An asparagine flanked by greasy side chains stood out in the mostly helical site on this target, a MobC family plasmid mobilization relaxosome protein from Nostocales. Every structure and binding outcome here came from computation, and none from experiment.

The target sequence: MNKRSSASLVRTRRLQALFSPIEYEMIRSKAEDASMSLAELTRRCLLLRPIPPPPPRLSRVTVATYLELSRIGNNINQLAKATNTAIKMQLPPPADPKLLNELLELLRHCQREIANTFIEEADEETDDWQPD

The starting design, a 94-residue minibinder: DKISEKFKKIAKKLIESIITKVFRLPSLLFKELKKDPKFKKLTKKKLKKMIKYLFSMFKILLKLAKYFPSGDDSKFSKIFAKLKAAYKKWKKKN

Folding the sequences together gives this model.
């Protein structure tokens, strides 16, 4: 912001990615909830947020439990969204936000214990990765 | 009014789904995870910690259930009865 040129303020580069229909609807819904365009949502999420950590390496047997915890977390987030909307509209909230946060923290703790115990050691043999 | 009832209906569905999924977690954590050879790395200390997390989840779900009277929804009532029984059994041993 201190050092500007009109060329640096003009958006001239395109970023492309393919999304599944479900992924696209989730992104579109997020943009609608925030009252912004898909392009603006994309810029905000990519420019203003840290890169999330990579998913843990888990065996096929263990990944189902990890994903089930993630699915429960999604349901809690949806309930939290409904609760926040009710509060904003000055309606009785359908759930206690403090209890929802406590529940989400417990899920995160379970996922962490699973990752810490069952993650496969990948970095000792990064056997296929080659720099260009 | 009409909007408030919509939020209650959505919350009831979400809470019911959450309880159903959490009730399946003991089977997922201790039946399915046993199939992974790394299960033997799960020490007694870590196992107790995971059981404590599950139990705390049950406790929270029981508190959330206070927002929804059971009424005549027999599925919802049966799930909460099982949850309450599991909580009492664990609390008695710990």
């Amino acid at each position: 912001m201190n050092k500007r040129s009109s060329a640096s303020l003009v958006r001239t580069r395109r970023l492309q990615a393919l999304f599944s229909p479900i992924e696209y609807e989730m992104i579109r819904s997020k943009a609608e909830d925030a009252s912004m365009s898909l392009a603006e949502l994309t810029r905000r999420c990519l420019l203003l947020r840290p890169i999330p950590p990579p998913p843990p390496r888990l065996s096929r047997v263990t990944v189902a439990t990890y994903l089930e915890l993630s699915r429960i977390g999604n349901n809690i987030n949806q309930l939290a969204k409904a609760t926040n909307t009710a509060i904003k509209m000055q309606l009785p909230p359908p759930a206690d936000p403090k209890l929802l946060n406590e529940l989400l923290e417990l899920l995160r703790h379970c996922q962490r214990e699973i990752a810490n115990t069952f993650i496969e050691e990948a970095d000792e043999e990064t056997d296929d990765w080659q720099p260009d | 009014d009409k909007i408030s009832e919509k939020f209650k209906k959505i919350a009831k569905k979400l809470i019911e789904s959450i309880i159903t999924k959490v009730f399946r977690l003991p089977s997922l954590l201790f039946k399915e995870l046993k199939k992974d050879p790394k299960f033997k790395k799960l020490t007694k200390k870590k196992l107790k910690k995971m059981i404590k997390y599950l139990f705390s989840m049950f406790k929270i779900l029981l508190k959330l259930a206070k927002y929804f009277p059971s009424g005549d929804d027999s599925k919802f009532s049966k799930i909460f009865a099982k949850l309450k029984a599991a909580y009492k059994k664990w609390k008695k041993k710990n």

The binder's first helix ran along the target helix carrying that asparagine, N75, while its second lay against target L99, L103, L106 and E113. Each round made changes to the working design, meaning the best binder so far.

Round 1 tried L29M, F39Y and K63L. Binder L29 had grazed target T65 and I114, F39 had rested on target F118, and K63 on target L99. As a result of these changes, predicted affinity held about level, and they were not kept. M29 settled against target V61, T65 and F118, Y39 had no stable partner, and L63 stayed on L99. Packing gained in one place may have offset packing lost in another.

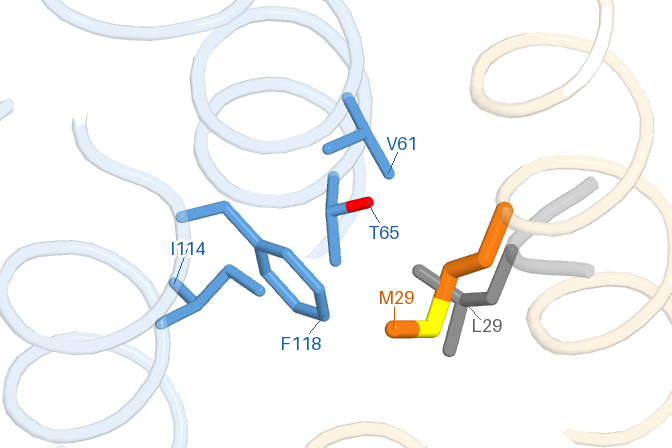
L29M near target V61, T65, I114 and F118, with the old binder laid onto the new pose (old side chain gray, new one orange, target residues blue). The close-ups each come from a single predicted structure, whose polar contacts are dashed; some don't hold up in repeat predictions, and the text doesn't count them.

Round 2 brought V22K and K38V, where the valine had touched target I72 and the lysine target F118. The pair rendered the binder far less potent in the prediction and was dropped. The variant could not be placed reliably on the target. Burying a charge against I72 was a plausible cause, though neither change was tested alone.

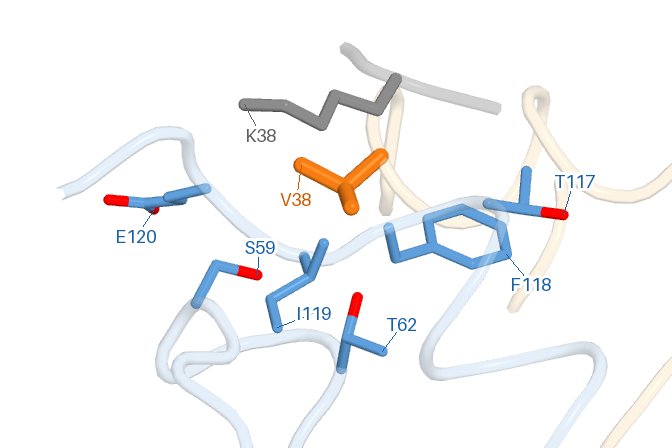
K38V near target T62, T117 and F118, with the variant laid onto the earlier design's pose.

Round 3 combined I18Q, D36F and M50F. Binder I18 had sat against target N75 and I76, D36 had hydrogen-bonded to target S59 and T62, and M50 had touched target E113. The modelled effect on binding was strongly negative. All three new side chains found partners, but those hydrogen bonds vanished and binder I3 left target M89 and L91. A polar glutamine against target I72 and I76 may also have been costly.

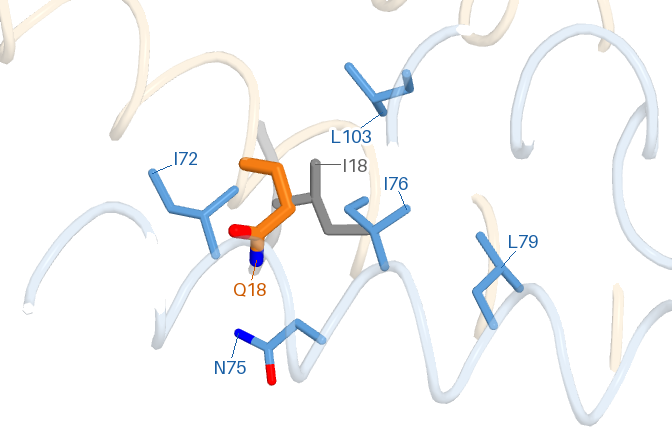
I18Q among target I72, N75, I76, L79 and L103.

Round 4 made R24Q, E32L and S56Q. Binder R24 had formed a salt bridge with target E68, E32 had brushed target V61, and S56 had touched target L106. Introducing them gave a decline in predicted binding. L32 lay against target V61, T62 and T65, and Q56 stayed on L106, but Q24 hardly reached E68. Losing the arginine's bridge may have mattered, although binder K21 formed one in its place.

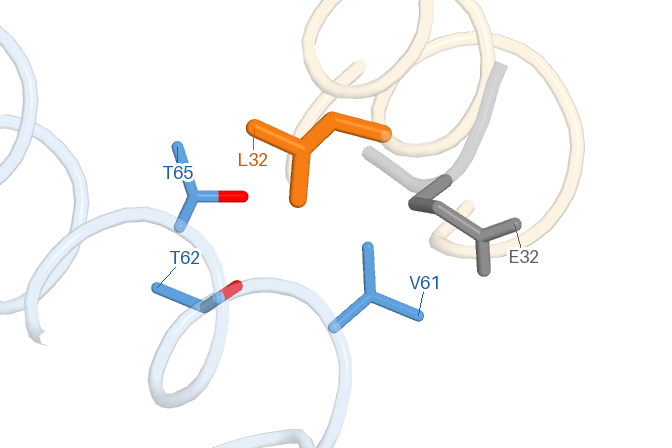
E32L beside target V61, T62 and T65, with the old binder laid onto the new pose.

Round 5 paired E32Y, at the glutamate skimming target V61, with L64I, at a leucine touching target L99 and L100. Adding these was expected to make binding weaker, so the starting sequence remained the working design. Y32 leaned on V61, while I64 kept only L99. Isoleucine branches closer to the backbone and may have fitted less well, though this was also the second setback involving a replacement of E32.

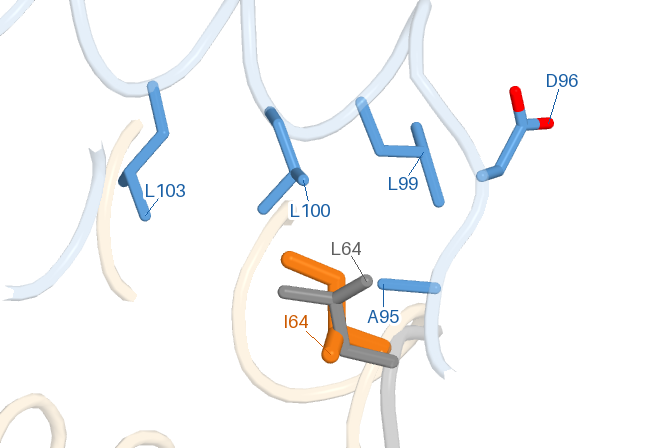
L64I near target D96, L99, L100 and L103.

Round 6 tried S17K and K21R, a turn apart on the first helix. Binder S17 had hydrogen-bonded to target N75, and K21 had lain against target E68 and I72. This variant showed a predicted affinity gain and became the working design. K17 rested on N75, while R21 took over the hydrogen bond to it, kept I72 and formed a salt bridge with E68. Arginine's broad guanidinium group can serve two polar partners at once, which probably outweighed its closeness to the positive target R71.

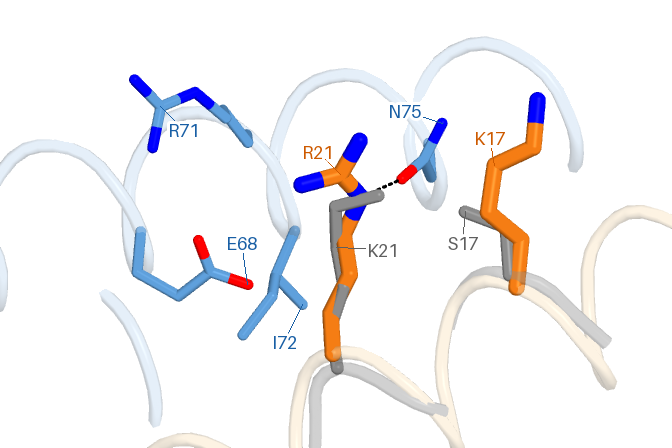
K21R and S17K with target E68, R71, I72 and N75.

Round 7 made K31H, F39I and L61R. Binder K31 had lacked a lasting partner, F39 had by now only grazed target S59, and L61 had met target L103. As a result of the three changes, computed affinity fell steeply, and no dependable bound arrangement emerged. The likeliest culprit was L61R, which put a charge where two leucines had met.

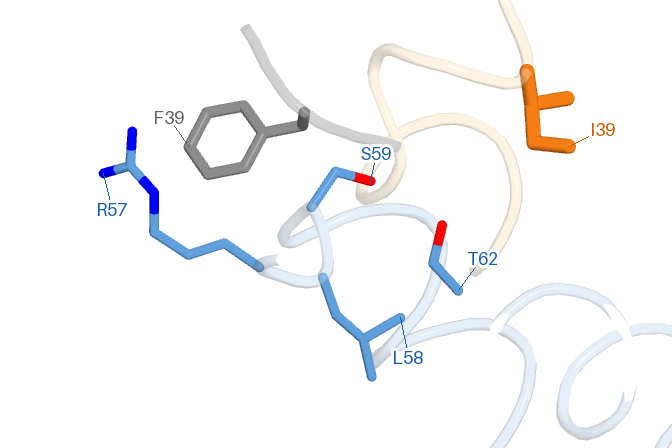
F39I near target R57, L58, S59 and T62, with the variant laid onto the earlier design's pose.

Round 8 brought S4E and K46Y. Binder S4 had skimmed target L91 and P92, while K46 had made a hydrogen bond to target T117 and a salt bridge with target E120. These rendered the binder less potent, as modelled. E4 touched P92, and Y46 lay on target I114 and T117. The added packing apparently did not repay the loss of the lysine's polar links to this acidic stretch.

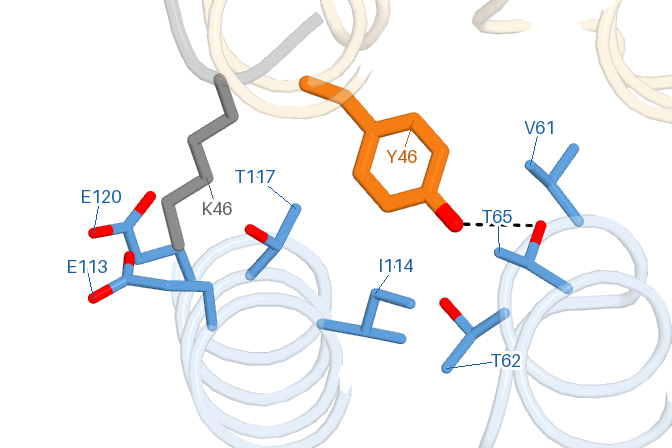
K46Y near target E113, I114, T117 and E120.

Round 9 combined F39Y and M57Q. Binder F39 had scarcely reached target S59, and M57 had nestled among target L103, L106 and L107. The predicted effect on binding was sharply negative, leaving no trustworthy complex to inspect. Since F39Y had been tolerated in round 1, suspicion fell on M57Q. Glutamine is about methionine's size, but its amide needs hydrogen bonds that leucine side chains cannot supply.

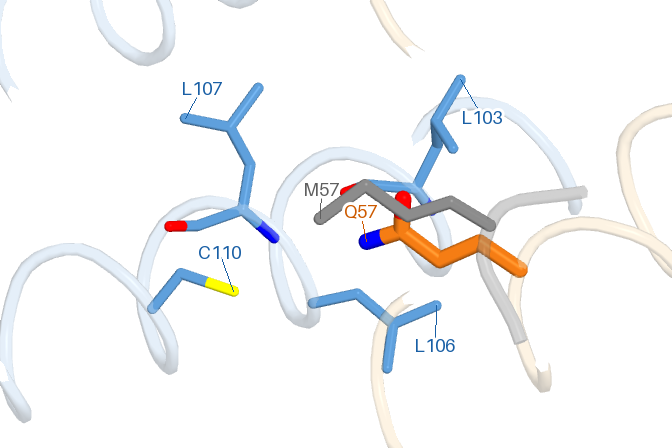
M57Q by target L103, L106, L107 and C110, with the variant laid onto the earlier design's pose.

Round 10 tried P26I, L47F and S56K. Neither P26 nor L47 had consistently touched the target, and S56 had rested on target L106. Introducing the trio gave an improvement in computed binding, and all three joined the working design. F47 reached target V61, K56 stayed on L106, and binder L25 and M50 both picked up target T65. I26 made no regular contact, but replacing a proline may have steadied the first helix. No single change could be given the credit.

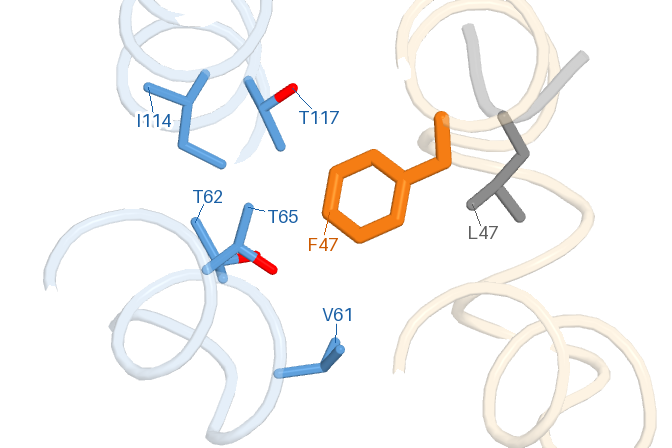
L47F near target V61, T62, T65, I114 and T117.

Round 11 paired S4G, at the fringe by target L91 and P92, with L14F, at a leucine lying on target Q78 and L79. Adding them was expected to leave binding little different, and they were not carried forward. G4 just brushed L91, and F14 kept the leucine's partners, so the larger ring seemed to find nothing extra to hold.

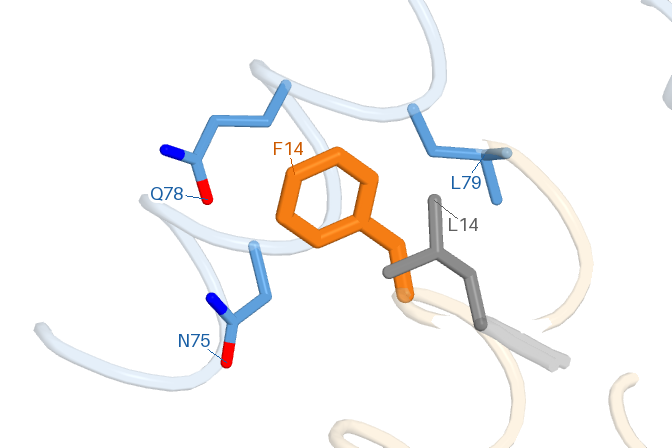
L14F beside target N75, Q78 and L79.

Round 12 made D1N, I15L and K49Y. Binder D1 had grazed target L91, I15 had touched target L79, and K49 had formed a salt bridge with target E113. The variant came out near parity in predicted affinity, so the working design stood. N1 remained peripheral and L15 lost its hold on L79. Y49 lay against E113 and hydrogen-bonded to target H109, perhaps making up for the missing bridge.

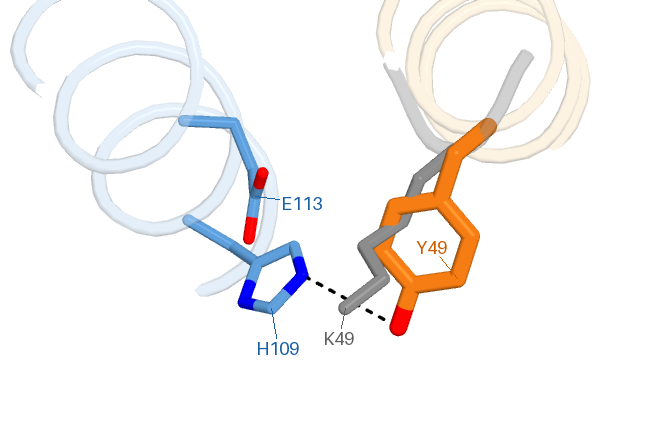
K49Y with target H109 and E113.

Round 13 brought F7H, K17R and I18V. Binder F7 had spread across target A82, T85, A86, M89, L91 and P94, K17 had touched target N75, and I18 both N75 and I76. With these changes, modelled affinity roughly held, and the working design was unchanged. R17 and V18 kept their predecessors' partners, but H7 retained only A82. The contacts did not explain so mild a result, unless the phenylalanine's patch contributed less than its breadth suggested.

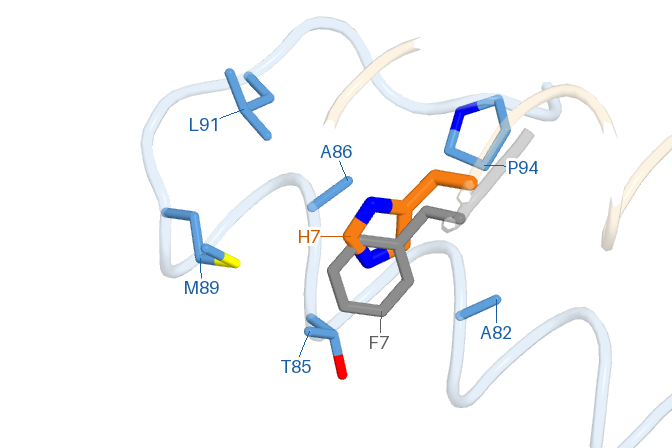
F7H near target A82, T85, A86, M89, L91 and P94.

Round 14 combined I18F, K49R and Y53M. Binder I18 had lain against target N75 and I76, K49 had paired with target E113, and Y53 had covered target H109 and C110. The set rendered the binder far less potent by prediction, with no credible placement on the target. Position 18 had tolerated the smaller valine, so a phenyl ring may have overcrowded it, though losing the tyrosine could also have contributed.

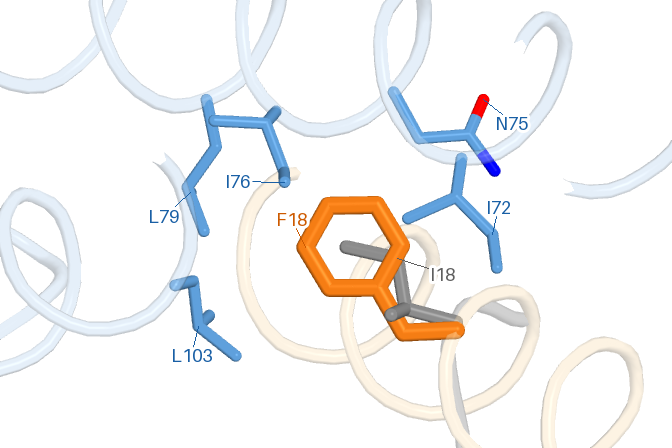
I18F among target I72, N75, I76, L79 and L103.

Round 15 tried F7L, M50K and K56E. Binder F7 had occupied its patch around target A86, M50 had touched target T65, C110, E113 and I114, and K56 had lain on target L106. The computed effect on binding was negative. L7 kept target A82, T85 and A86, E56 stayed on L106, and K50 gave up T65 and C110 while hydrogen-bonding to target T117. Given the tolerance for F7H, the likelier costs were a charge in the methionine's largely nonpolar niche, or a glutamate facing an already acidic target helix.

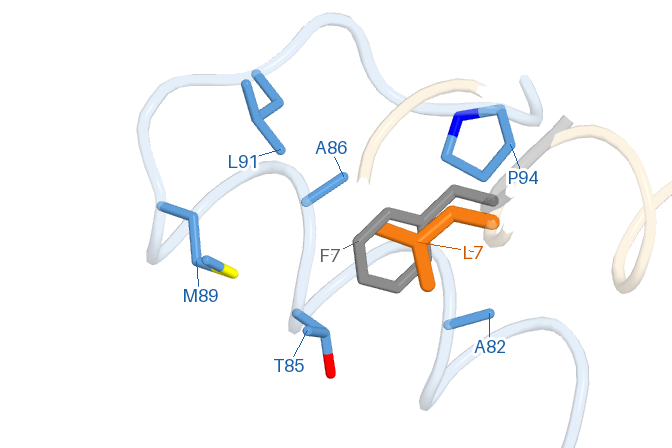
F7L near target A82, T85, A86, M89, L91 and P94.

Round 16 made F39L, L42K and F47L. Binder F39 had skimmed target V61, L42 had brushed target E120 and E124, and F47 had rested on V61. Introducing these gave no real shift in predicted binding, and they were set aside. Neither new leucine held a stable contact, and K42 only grazed E120. Undoing L47F at no evident cost hinted that round 10 owed more to its other changes, although the reversal was not tested alone.

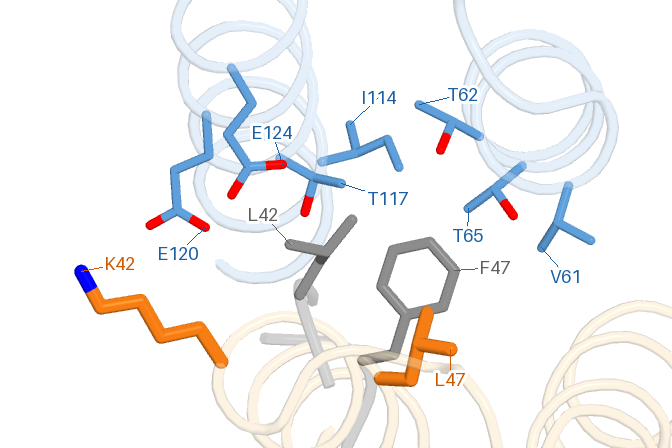
F47L and L42K near target V61, T117, E120 and E124.

Round 17 brought M50K, M57I and K63W. Binder M50 had spanned target T65, C110, E113 and I114, M57 had met target L103, L106 and L107, and K63 had touched target L99. Adding them was expected to make binding much weaker, and they were dropped. W63 stayed on L99, K50 again bonded to target T117 while losing T65 and C110, and I57 no longer reached L103. Disturbing both methionine sites probably loosened the whole fit, as contacts from binder K17 and R21 slipped too.

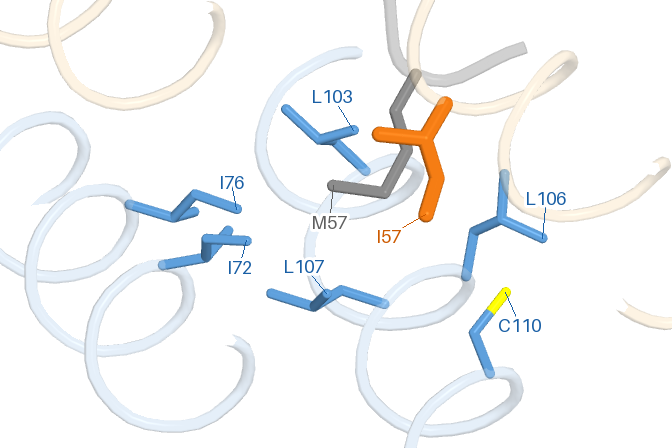
M57I among target I72, I76, L103, L106, L107 and C110.

The best design overall was the one from round 10, carrying S17K, K21R, P26I, L47F and S56K. It was predicted to bind better than the start, with a confidently modelled interface.

Its sequence: DKISEKFKKIAKKLIEKIITRVFRLISLLFKELKKDPKFKKLTKKKFKKMIKYLFKMFKILLKLAKYFPSGDDSKFSKIFAKLKAAYKKWKKKN

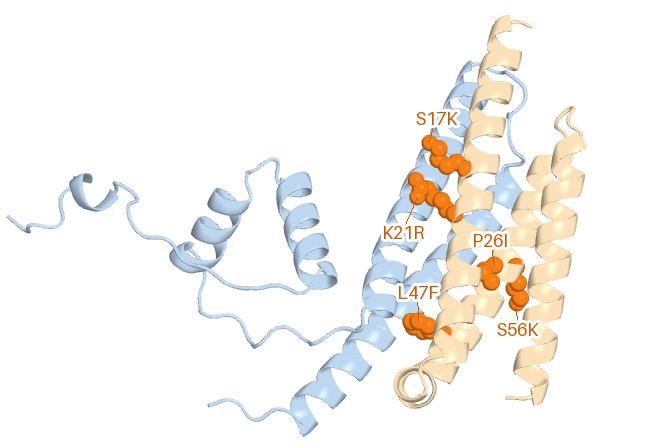
The whole final complex, with the target pale blue, the binder pale orange and the side chains that differ from the start as orange spheres.

Taken together, the predictions favored a closely fitted hydrophobic center edged with long, positive side chains. On the binder's second helix, that meant M57 and L61 against the leucines around target L103, with M50 reaching between target T65 and C110. On the first, it meant compact nonpolar residues at 18 and 22, facing target I76 and I72. At the edges, the favored designs had arginine at binder 21 linking target E68 and N75, lysines at binder 17, 46 and 56, and isoleucine in place of the helical proline at 26. Binder positions 7, 14, 47 and 49 appeared more forgiving.

Because changes always came in groups, these assignments remained inferences. What the predictions most consistently disfavored was putting polar or charged side chains at binder 18, 22, 50, 57 or 61, and the variants with a bulky ring at 18 or 50 also fared badly.